# Tuning a minibinder against a family 2 glycosyl transferase

The surface this binder covers combines a largely hydrophobic stretch of helices with loops bearing prolines, aromatic rings and charged side chains. It belongs to a family 2 glycosyl transferase from Actinomycetes. The binder, 67 residues long, meets it with an extended N-terminal loop and two helices.

Target sequence: MSSPEISVCMAAYNGARYIGEQLRSILDQLGPDDEVVVVDDASKDATADVVEAVGDPRVRLLRAPANRGYVRTFEAAIQAARGRFVFLADQDDVWRAGRVTAMRAALEDRAVVATNLATLGRGGTLTGPFGQPDWHLRAADSDRPWRNVLGILAGNRPYYGCAMAVRRDALTVALPFPAYLNESHDLWLALVGNLSHSMRHLELRSIERRLHGENQTPNRPRGPLAVLRSRLLLLRAIATLLVRRRRLRTAG

Starting binder: MFLFPPDKYGGHPSYKTKKQKEKEDKVYNLYFKKDGSLNEENYKKIMKIFKILSKIFFKLFLKVIKL

This is the structural model for those sequences.
């Protein structure tokens, strides 16, 4: 009886057009005993059929009976995962060569790893919330967890779940996701890594983010109430994690 | 320009509903005029609100880090 080394966790919803290519880009980097856990969040298109048609025994498809949203779907995938290392994936990106090798190596030393993005086909870069060009995670900030936490609170850290992976011991603190967490599971995991002083930033652009009609619109600002709610959610997440960490140290 | 990308702290684009897109358009129209230029009067009002909220938020933050 062997557990996989790597579990890739994917939330899927109405992704039939892109999920097949994404799955192949993932599977090309995995070993024979690794797994891809796909949770289909009650898609209305042929998403589940496309996943089954891949025909690779490493792919585990779980079908949710009703749509629960992105955060709960990722939580379900992570809870079903058996691997020592858990990688997160969106259904509509392409994994770049070297992603698994680089991130797995970093997870030997740190419990949470975050990388950067490239844009599929054209190599575009992110624009930051203050208009800064080439907005990305800096390797030097790996050892500056409070700067990263303040950056998260300021909306100025590009932690994307699709570019992140965690070691299983981080899940002792991270799971279950709090009931109030209705967005930003990636920032939740980033807080886990930073508050435990176990975050690694790799400047590597480990995925190519696909541009399609829904995500080619210019960045749209958030209203002040939405920003406040997001910041209060993140403060609550910090408090939750500080309490969880204290309880684990006491119990253990 | 001092804008937060909604995709960073929101959900995946495949989950966007028509109602969410309409809400995003209304917010966009608070910041920008029809020609795409910044509505500086509205921007000033919004930033004043953020300053007030930031002071309250900072007090809450200080309480949280004491846990």
């Amino acid at each position: 009886m062997s557990s996989p080394e790597i579990s890739v966790c994917m939330a899927a919803y109405n992704g039939a057009r892109y999920i097949g290519e994404q799955l192949r880009s993932i599977l090309d980097q995995l070993g024979p005993d690794d797994e891809v856990v796909v949770v289909d969040d009650a898609s209305k298109d042929a998403t589940a059929d496309v996943v089954e048609a891949v025909g690779d025994p490493r792919v585990r498809l779980l079908r949710a009976p009703a749509n629960r949203g992105y955060v709960r779907t990722f939580e379900a995938a992570i809870q079903a995962a058996r691997g020592r290392f858990v990688f997160l994936a969106d259904q509509d990106d392409v994994w770049r060569a070297g992603r698994v090798t680089a991130m797995r190596a970093a997870l030997e030393d740190r419990a949470v790893v975050a990388t950067n993005l490239a844009t599929l086909g054209r190599g575009g870069t992110l624009t930051g919330p203050f208009g800064q060009p080439d907005w990305h995670l800096r390797a030097a900030d790996s050892d500056r967890p409070w700067r990263n936490v303040l950056g998260i609170l300021a909306g100025n850290r590009p932690y994307y779940g699709c570019a992140m992976a965690v070691r299983r011991d981080a899940l002792t603190v991270a799971l279950p996701f709090p009931a109030y967490l209705n967005e930003s599971h990636d920032l939740w995991l980033a807080l886990v890594g930073n508050l435990s002083h176990s975050m690694r930033h790799l400047e590597l652009r480990s995925i190519e983010r696909r541009l399609h009609g829904e995500n080619q619109t210019p960045n749209r600002p958030r209203g002040p109430l939405a920003v406040l709610r997001s910041r209060l959610l993140l403060l609550r997440a910090i408090a939750t994690l500080l309490v969880r960490r204290r309880r684990l140290r006491t119990a253990g | 320009m001092f804008l937060f990308p909604p995709d960073k702290y929101g959900g995946h684009p495949s989950y966007k509903t028509k109602k969410q897109k309409e809400k995003e358009d209304k917010v966009y129209n608070l910041y920008f005029k029809k020609d795409g230029s910044l509505n500086e009067e509205n921007y000033k009002k919004i930033m004043k609100i953020f300053k007030i909220l930031s002071k309250i938020f900072f007090k809450l933050f200080l309480k949280v880090i004491k846990l």

Every structure and every effect on binding here is a computational prediction, not a measurement. Each step mutates the incumbent, the best binder so far, and residues belong to the binder unless marked as the target's.

## Step 1: D7A+F50I

Q: Can you tell whether D7A+F50I damages the interface?

A: Yes, binding is predicted to suffer. Loop residue D7 only grazes target R209, while F50 in helix 2 rests against target P224 and V227. Isoleucine may cover that hydrophobic patch less well, but the variant cannot be placed reliably, and neither mutation can be singled out. The starting design stays.

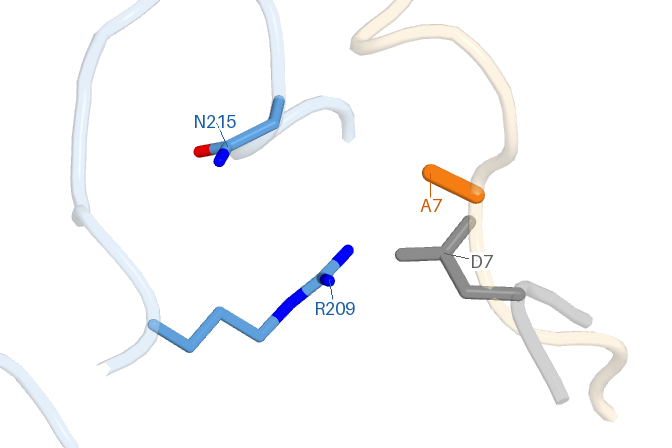
D7A near target R209 and N215, with the old side chain gray, the new one orange and target residues blue. Each close-up shows one of several predicted models, with close polar atoms joined by dashes; the text follows the consensus of the predictions, so the two can differ.

## Step 2: E24R+D25Y

Q: If E24R+D25Y is made, does binding suffer?

A: Yes, predicted binding suffers badly, and the pair is dropped. In helix 1, E24 brushes target R220 and D25 forms a salt bridge with it. Removing both acids and adding a positive charge plausibly works against that arginine, although the variant has no dependable pose to confirm this.

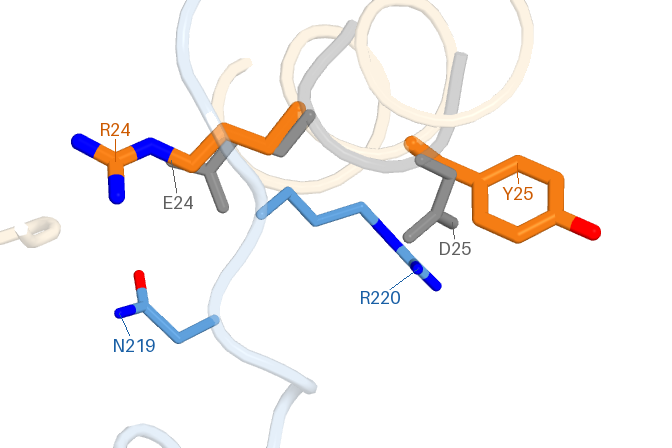
E24R+D25Y beside target N219 and R220.

## Step 3: E24Y

Q: In which direction does E24Y shift affinity?

A: Downward; affinity is expected to drop, so E24 stays. This helix 1 glutamate hardly meets target R220, and the variant's placement is uncertain, so contacts explain little. Its negative charge may help at a distance.

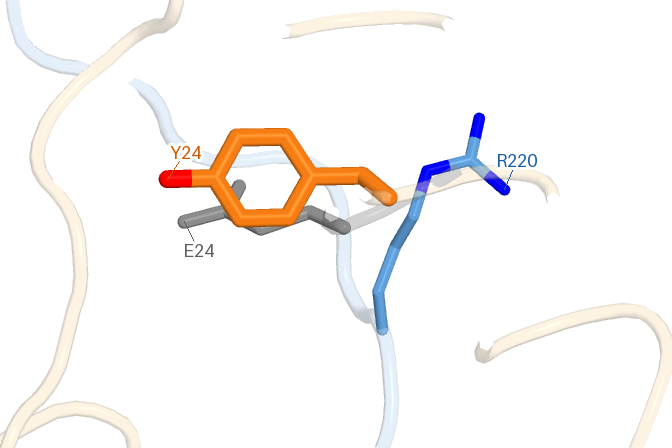
E24Y beside target R220.

## Step 4: K8M+V27I

Q: Does K8M+V27I improve complementarity with the target?

A: No, modelled binding is about the same, and the incumbent stands. Loop residue K8 has a salt bridge to target D186 and a hydrogen bond to the backbone of target Y159. Methionine gives up both and lies against target W135, Y160 and N219. In helix 1, I27 keeps contact with target R222 and adds G223, while binder Y9 gains a hydrogen bond to the backbone of target I152. Gains and losses may cancel.

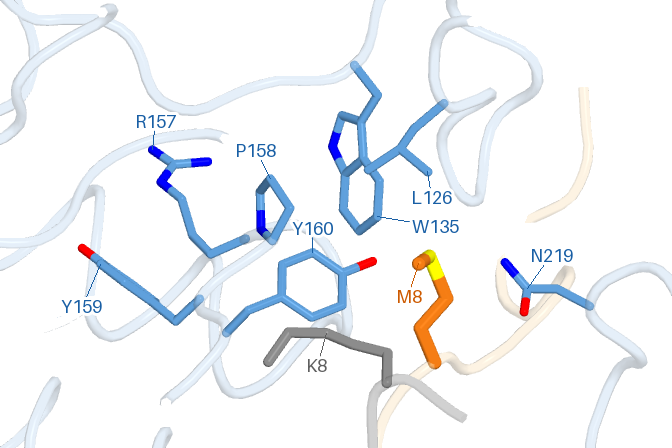
K8M among target W135, P158, Y159, Y160 and N219.

## Step 5: F2L+K8P

Q: Would you say F2L+K8P harms the interface?

A: No, binding is predicted to hold, though without a gain to carry forward. F2 loses its contact with target F130, K8 loses its packing and polar bonds, and neither replacement touches the target steadily. F57 picks up target L232. The lost loop contacts seem dispensable in this design.

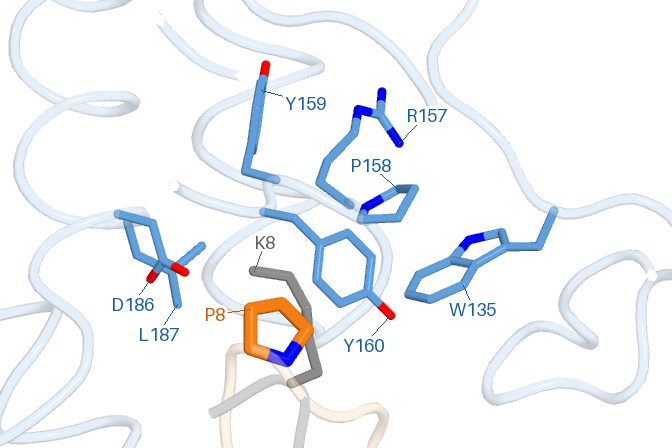
K8P near target W135, Y159, Y160 and D186.

## Step 6: Y31F

Q: Would binding suffer with Y31F?

A: Yes, computed binding falls sharply, so Y31 is kept. This helix 1 tyrosine sits against target P221 and hydrogen-bonds to the backbone of target R222. Phenylalanine lacks only the hydroxyl, yet no reliable pose remains, suggesting that this bond anchors the helix.

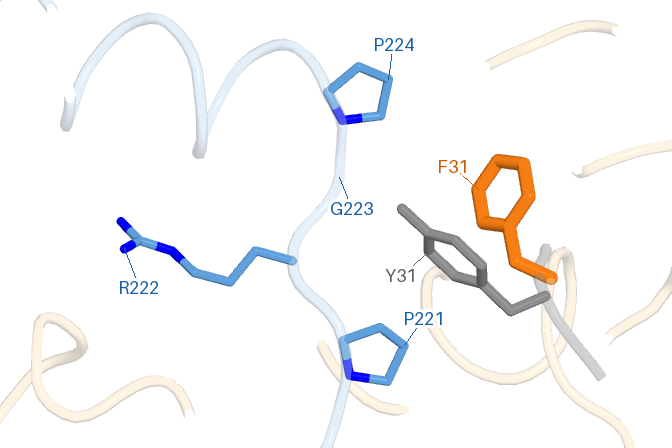
Y31F, with the variant overlaid on the earlier pose, beside target P221, R222, G223 and P224.

## Step 7: V27L+F57H

Q: Which way does V27L+F57H move affinity?

A: Steeply downward in the prediction, and the pair is discarded. V27 in helix 1 touches target R222, while F57 in helix 2 nestles among target L153, R231 and L235. A polar histidine probably suits those leucines poorly, but the variant's position is unresolved and V27L may contribute.

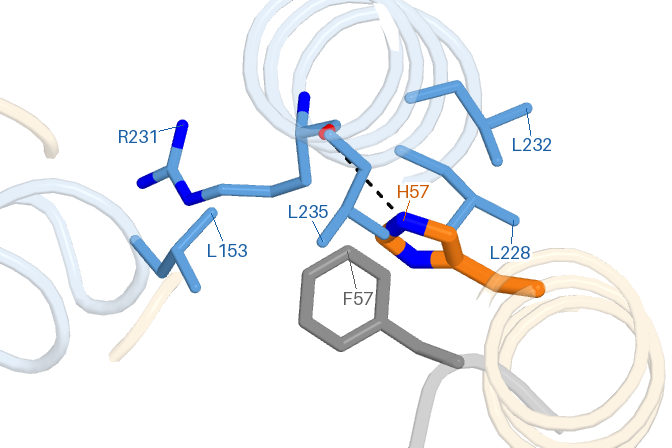
F57H among target L153, L228, R231, L232 and L235.

## Step 8: P6F

Q: Does P6F make a better fit to the target?

A: Yes, predicted binding improves greatly, and this becomes the incumbent. The loop proline lies against target N219 and R220. Phenylalanine instead meets target P221 and forms a hydrogen bond through its own backbone to target N219. Replacing proline frees a backbone NH and may let the loop settle differently: F2 gains target L153 and A154, and L3 gains target V227. Meanwhile, K8 lets go of target Y159, Y160 and D186.

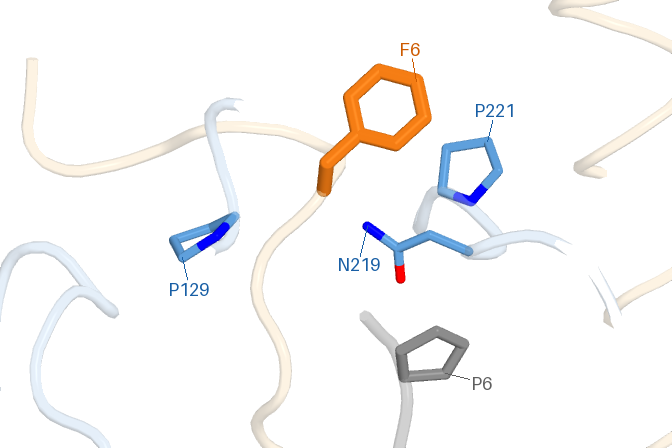
P6F, with the old binder overlaid on the new pose, near target P129, N219 and P221.

## Step 9: K8H+V27T

Q: Can you tell whether K8H+V27T weakens the interface?

A: No, binding is expected to hold, and the incumbent remains. Like lysine, H8 touches target W135 and hydrogen-bonds to the backbone of target T127, though it loses target N219. Threonine, shaped much like valine, still meets target R222 from helix 1.

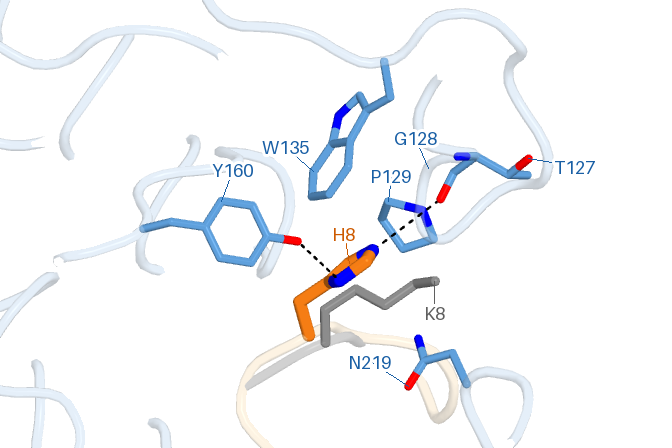
K8H near target T127, W135 and N219.

## Step 10: P5A+F6R

Q: If P5A+F6R is introduced, does binding suffer?

A: Yes, modelled binding suffers heavily, and neither mutation is kept. P5 loses its backbone hydrogen bond with target R222, and the alanine touches target V227. R6 abandons target N219 and P221 for a salt bridge to target D186 and a bond to the backbone of target Y159. The pose shifts, and F2 and L3 lose their recent gains. The new polar contacts apparently cannot replace the earlier loop arrangement.

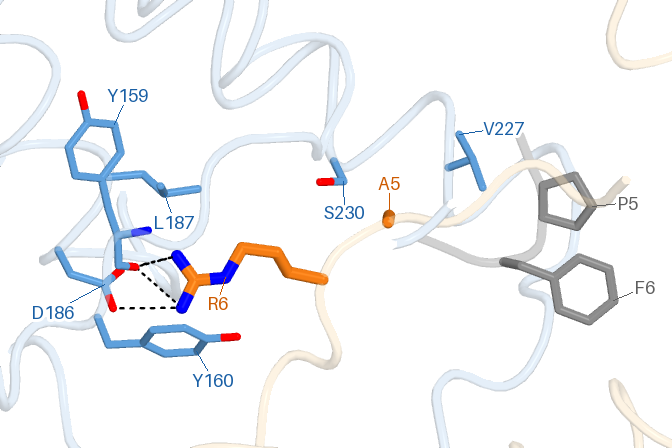
P5A+F6R, with the old binder overlaid on the new pose, near target Y159, D186, L187 and V227.

## Step 11: F4N

Q: Does F4N improve complementarity at the interface?

A: No, computed binding is essentially unchanged, so F4 stays. Both side chains touch target F130, and the backbone of G11 gains a hydrogen bond to target Y70. This loop position does not appear to need an aromatic ring.

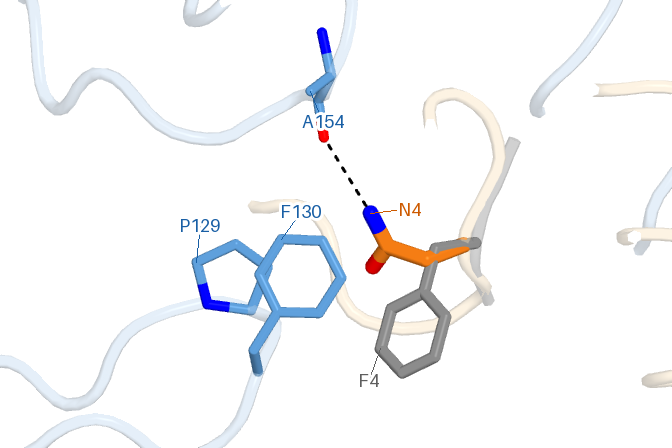
F4N beside target P129, F130 and A154.

## Step 12: F4P+V64L

Q: Would you say F4P+V64L damages the interface?

A: Yes, binding is predicted to weaken, and the incumbent stands. P4 keeps target F130 and adds P129 and A154, while L64 in helix 2 adds target I238 to L235 and A239. However, K8 loses its bond to target T127. Proline may constrain the loop, or leucine may crowd the helix; the pair cannot tell us which.

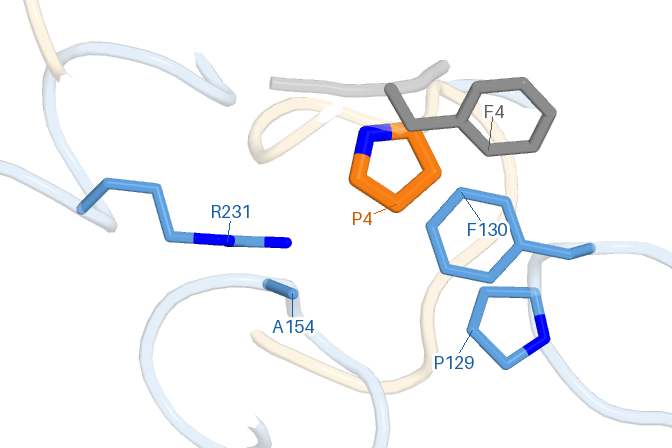
F4P near target P129, F130, A154 and R231.

## Step 13: K8P+H12N

Q: Would binding suffer if K8P+H12N were made?

A: No, predicted binding improves, and both mutations join P6F in the incumbent. P8 gives up target T127 and N219, keeps W135 and adds G155. Further along the loop, N12 touches target Y70 as histidine does. Proline may steady a useful bend, but neither mutation is tested alone, and K8P brings no gain alongside F2L in step 5.

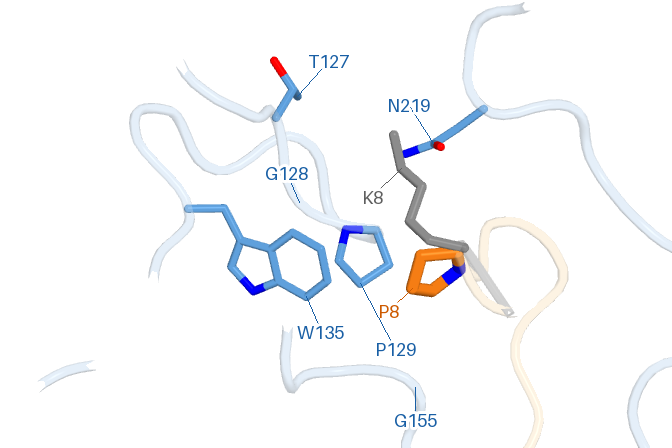
K8P near target T127, W135, G155 and N219.

## Step 14: L53I+F61Y

Q: In which direction does L53I+F61Y push affinity?

A: Downward; computed affinity drops, and these helix 2 mutations are set aside. I53 retains target P224 and L228, whereas Y61 keeps target L150 and L153 but loses L235. S14 gains a hydrogen bond to target D92, but K21 loses its salt bridge to target E214, and V64 and I65 lose target A239 and W146, respectively. A hydroxyl among leucines may unsettle the helix, though L53I could also matter.

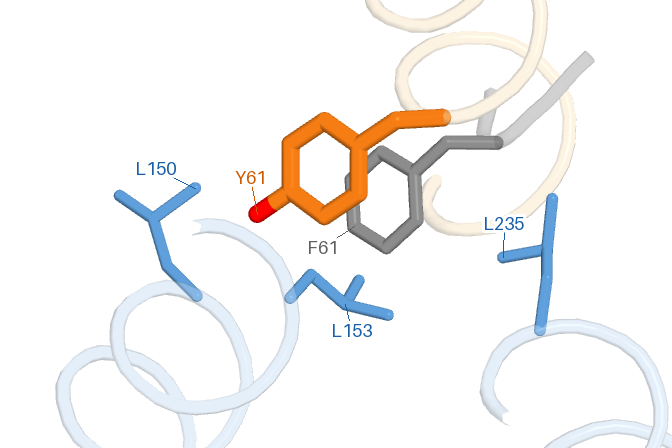
F61Y among target L150, L153 and L235.

## Step 15: D25P

Q: Does D25P improve the fit to the target?

A: No, modelled binding worsens, so D25 stays. Proline loses the salt bridge to target R220 and finds no lasting partner. Y28 also leaves target R220 and F50 leaves target G223, although D7 gains target R222. Both the lost charge and proline's tendency to distort helices may contribute.

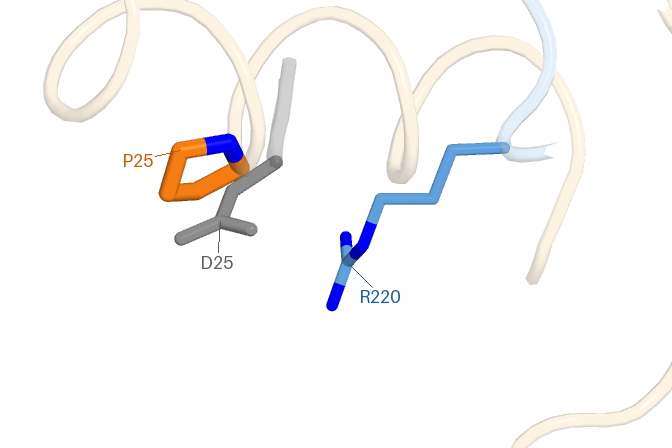
D25P beside target R220.

## What this target wants

The best design carries P6F+K8P+H12N and is predicted to bind far better than the start.

Final binder: MFLFPFDPYGGNPSYKTKKQKEKEDKVYNLYFKKDGSLNEENYKKIMKIFKILSKIFFKLFLKVIKL

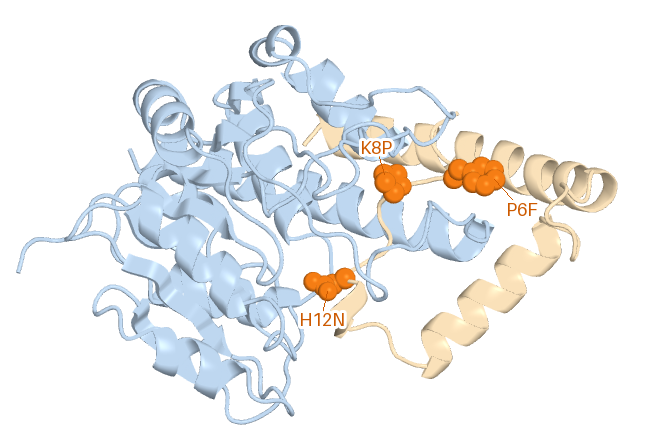
The final complex, with the target pale blue, the binder pale orange and side chains that differ from the start as orange spheres.

In the binder's loop, the predictions most clearly favor phenylalanine at position 6, against target P129 and P221, with P8 and N12 favored as a pair. Nearby, P5 makes a backbone bond to target R222, D7 pairs with target R222 and R231, and Y9 and Y15 combine packing with hydrogen bonds. Position 8 accepts varied side chains, and position 4 tolerates asparagine.

In helix 1, they favor the Y31 hydroxyl and acids at 24 and 25, near target R220. In helix 2, they favor nonpolar rings at F50, F57 and F61 against the target's hydrophobic helices, though that evidence comes from paired mutations. They argue against making that face more polar, removing those acids, or trading the loop's fit for a new salt bridge.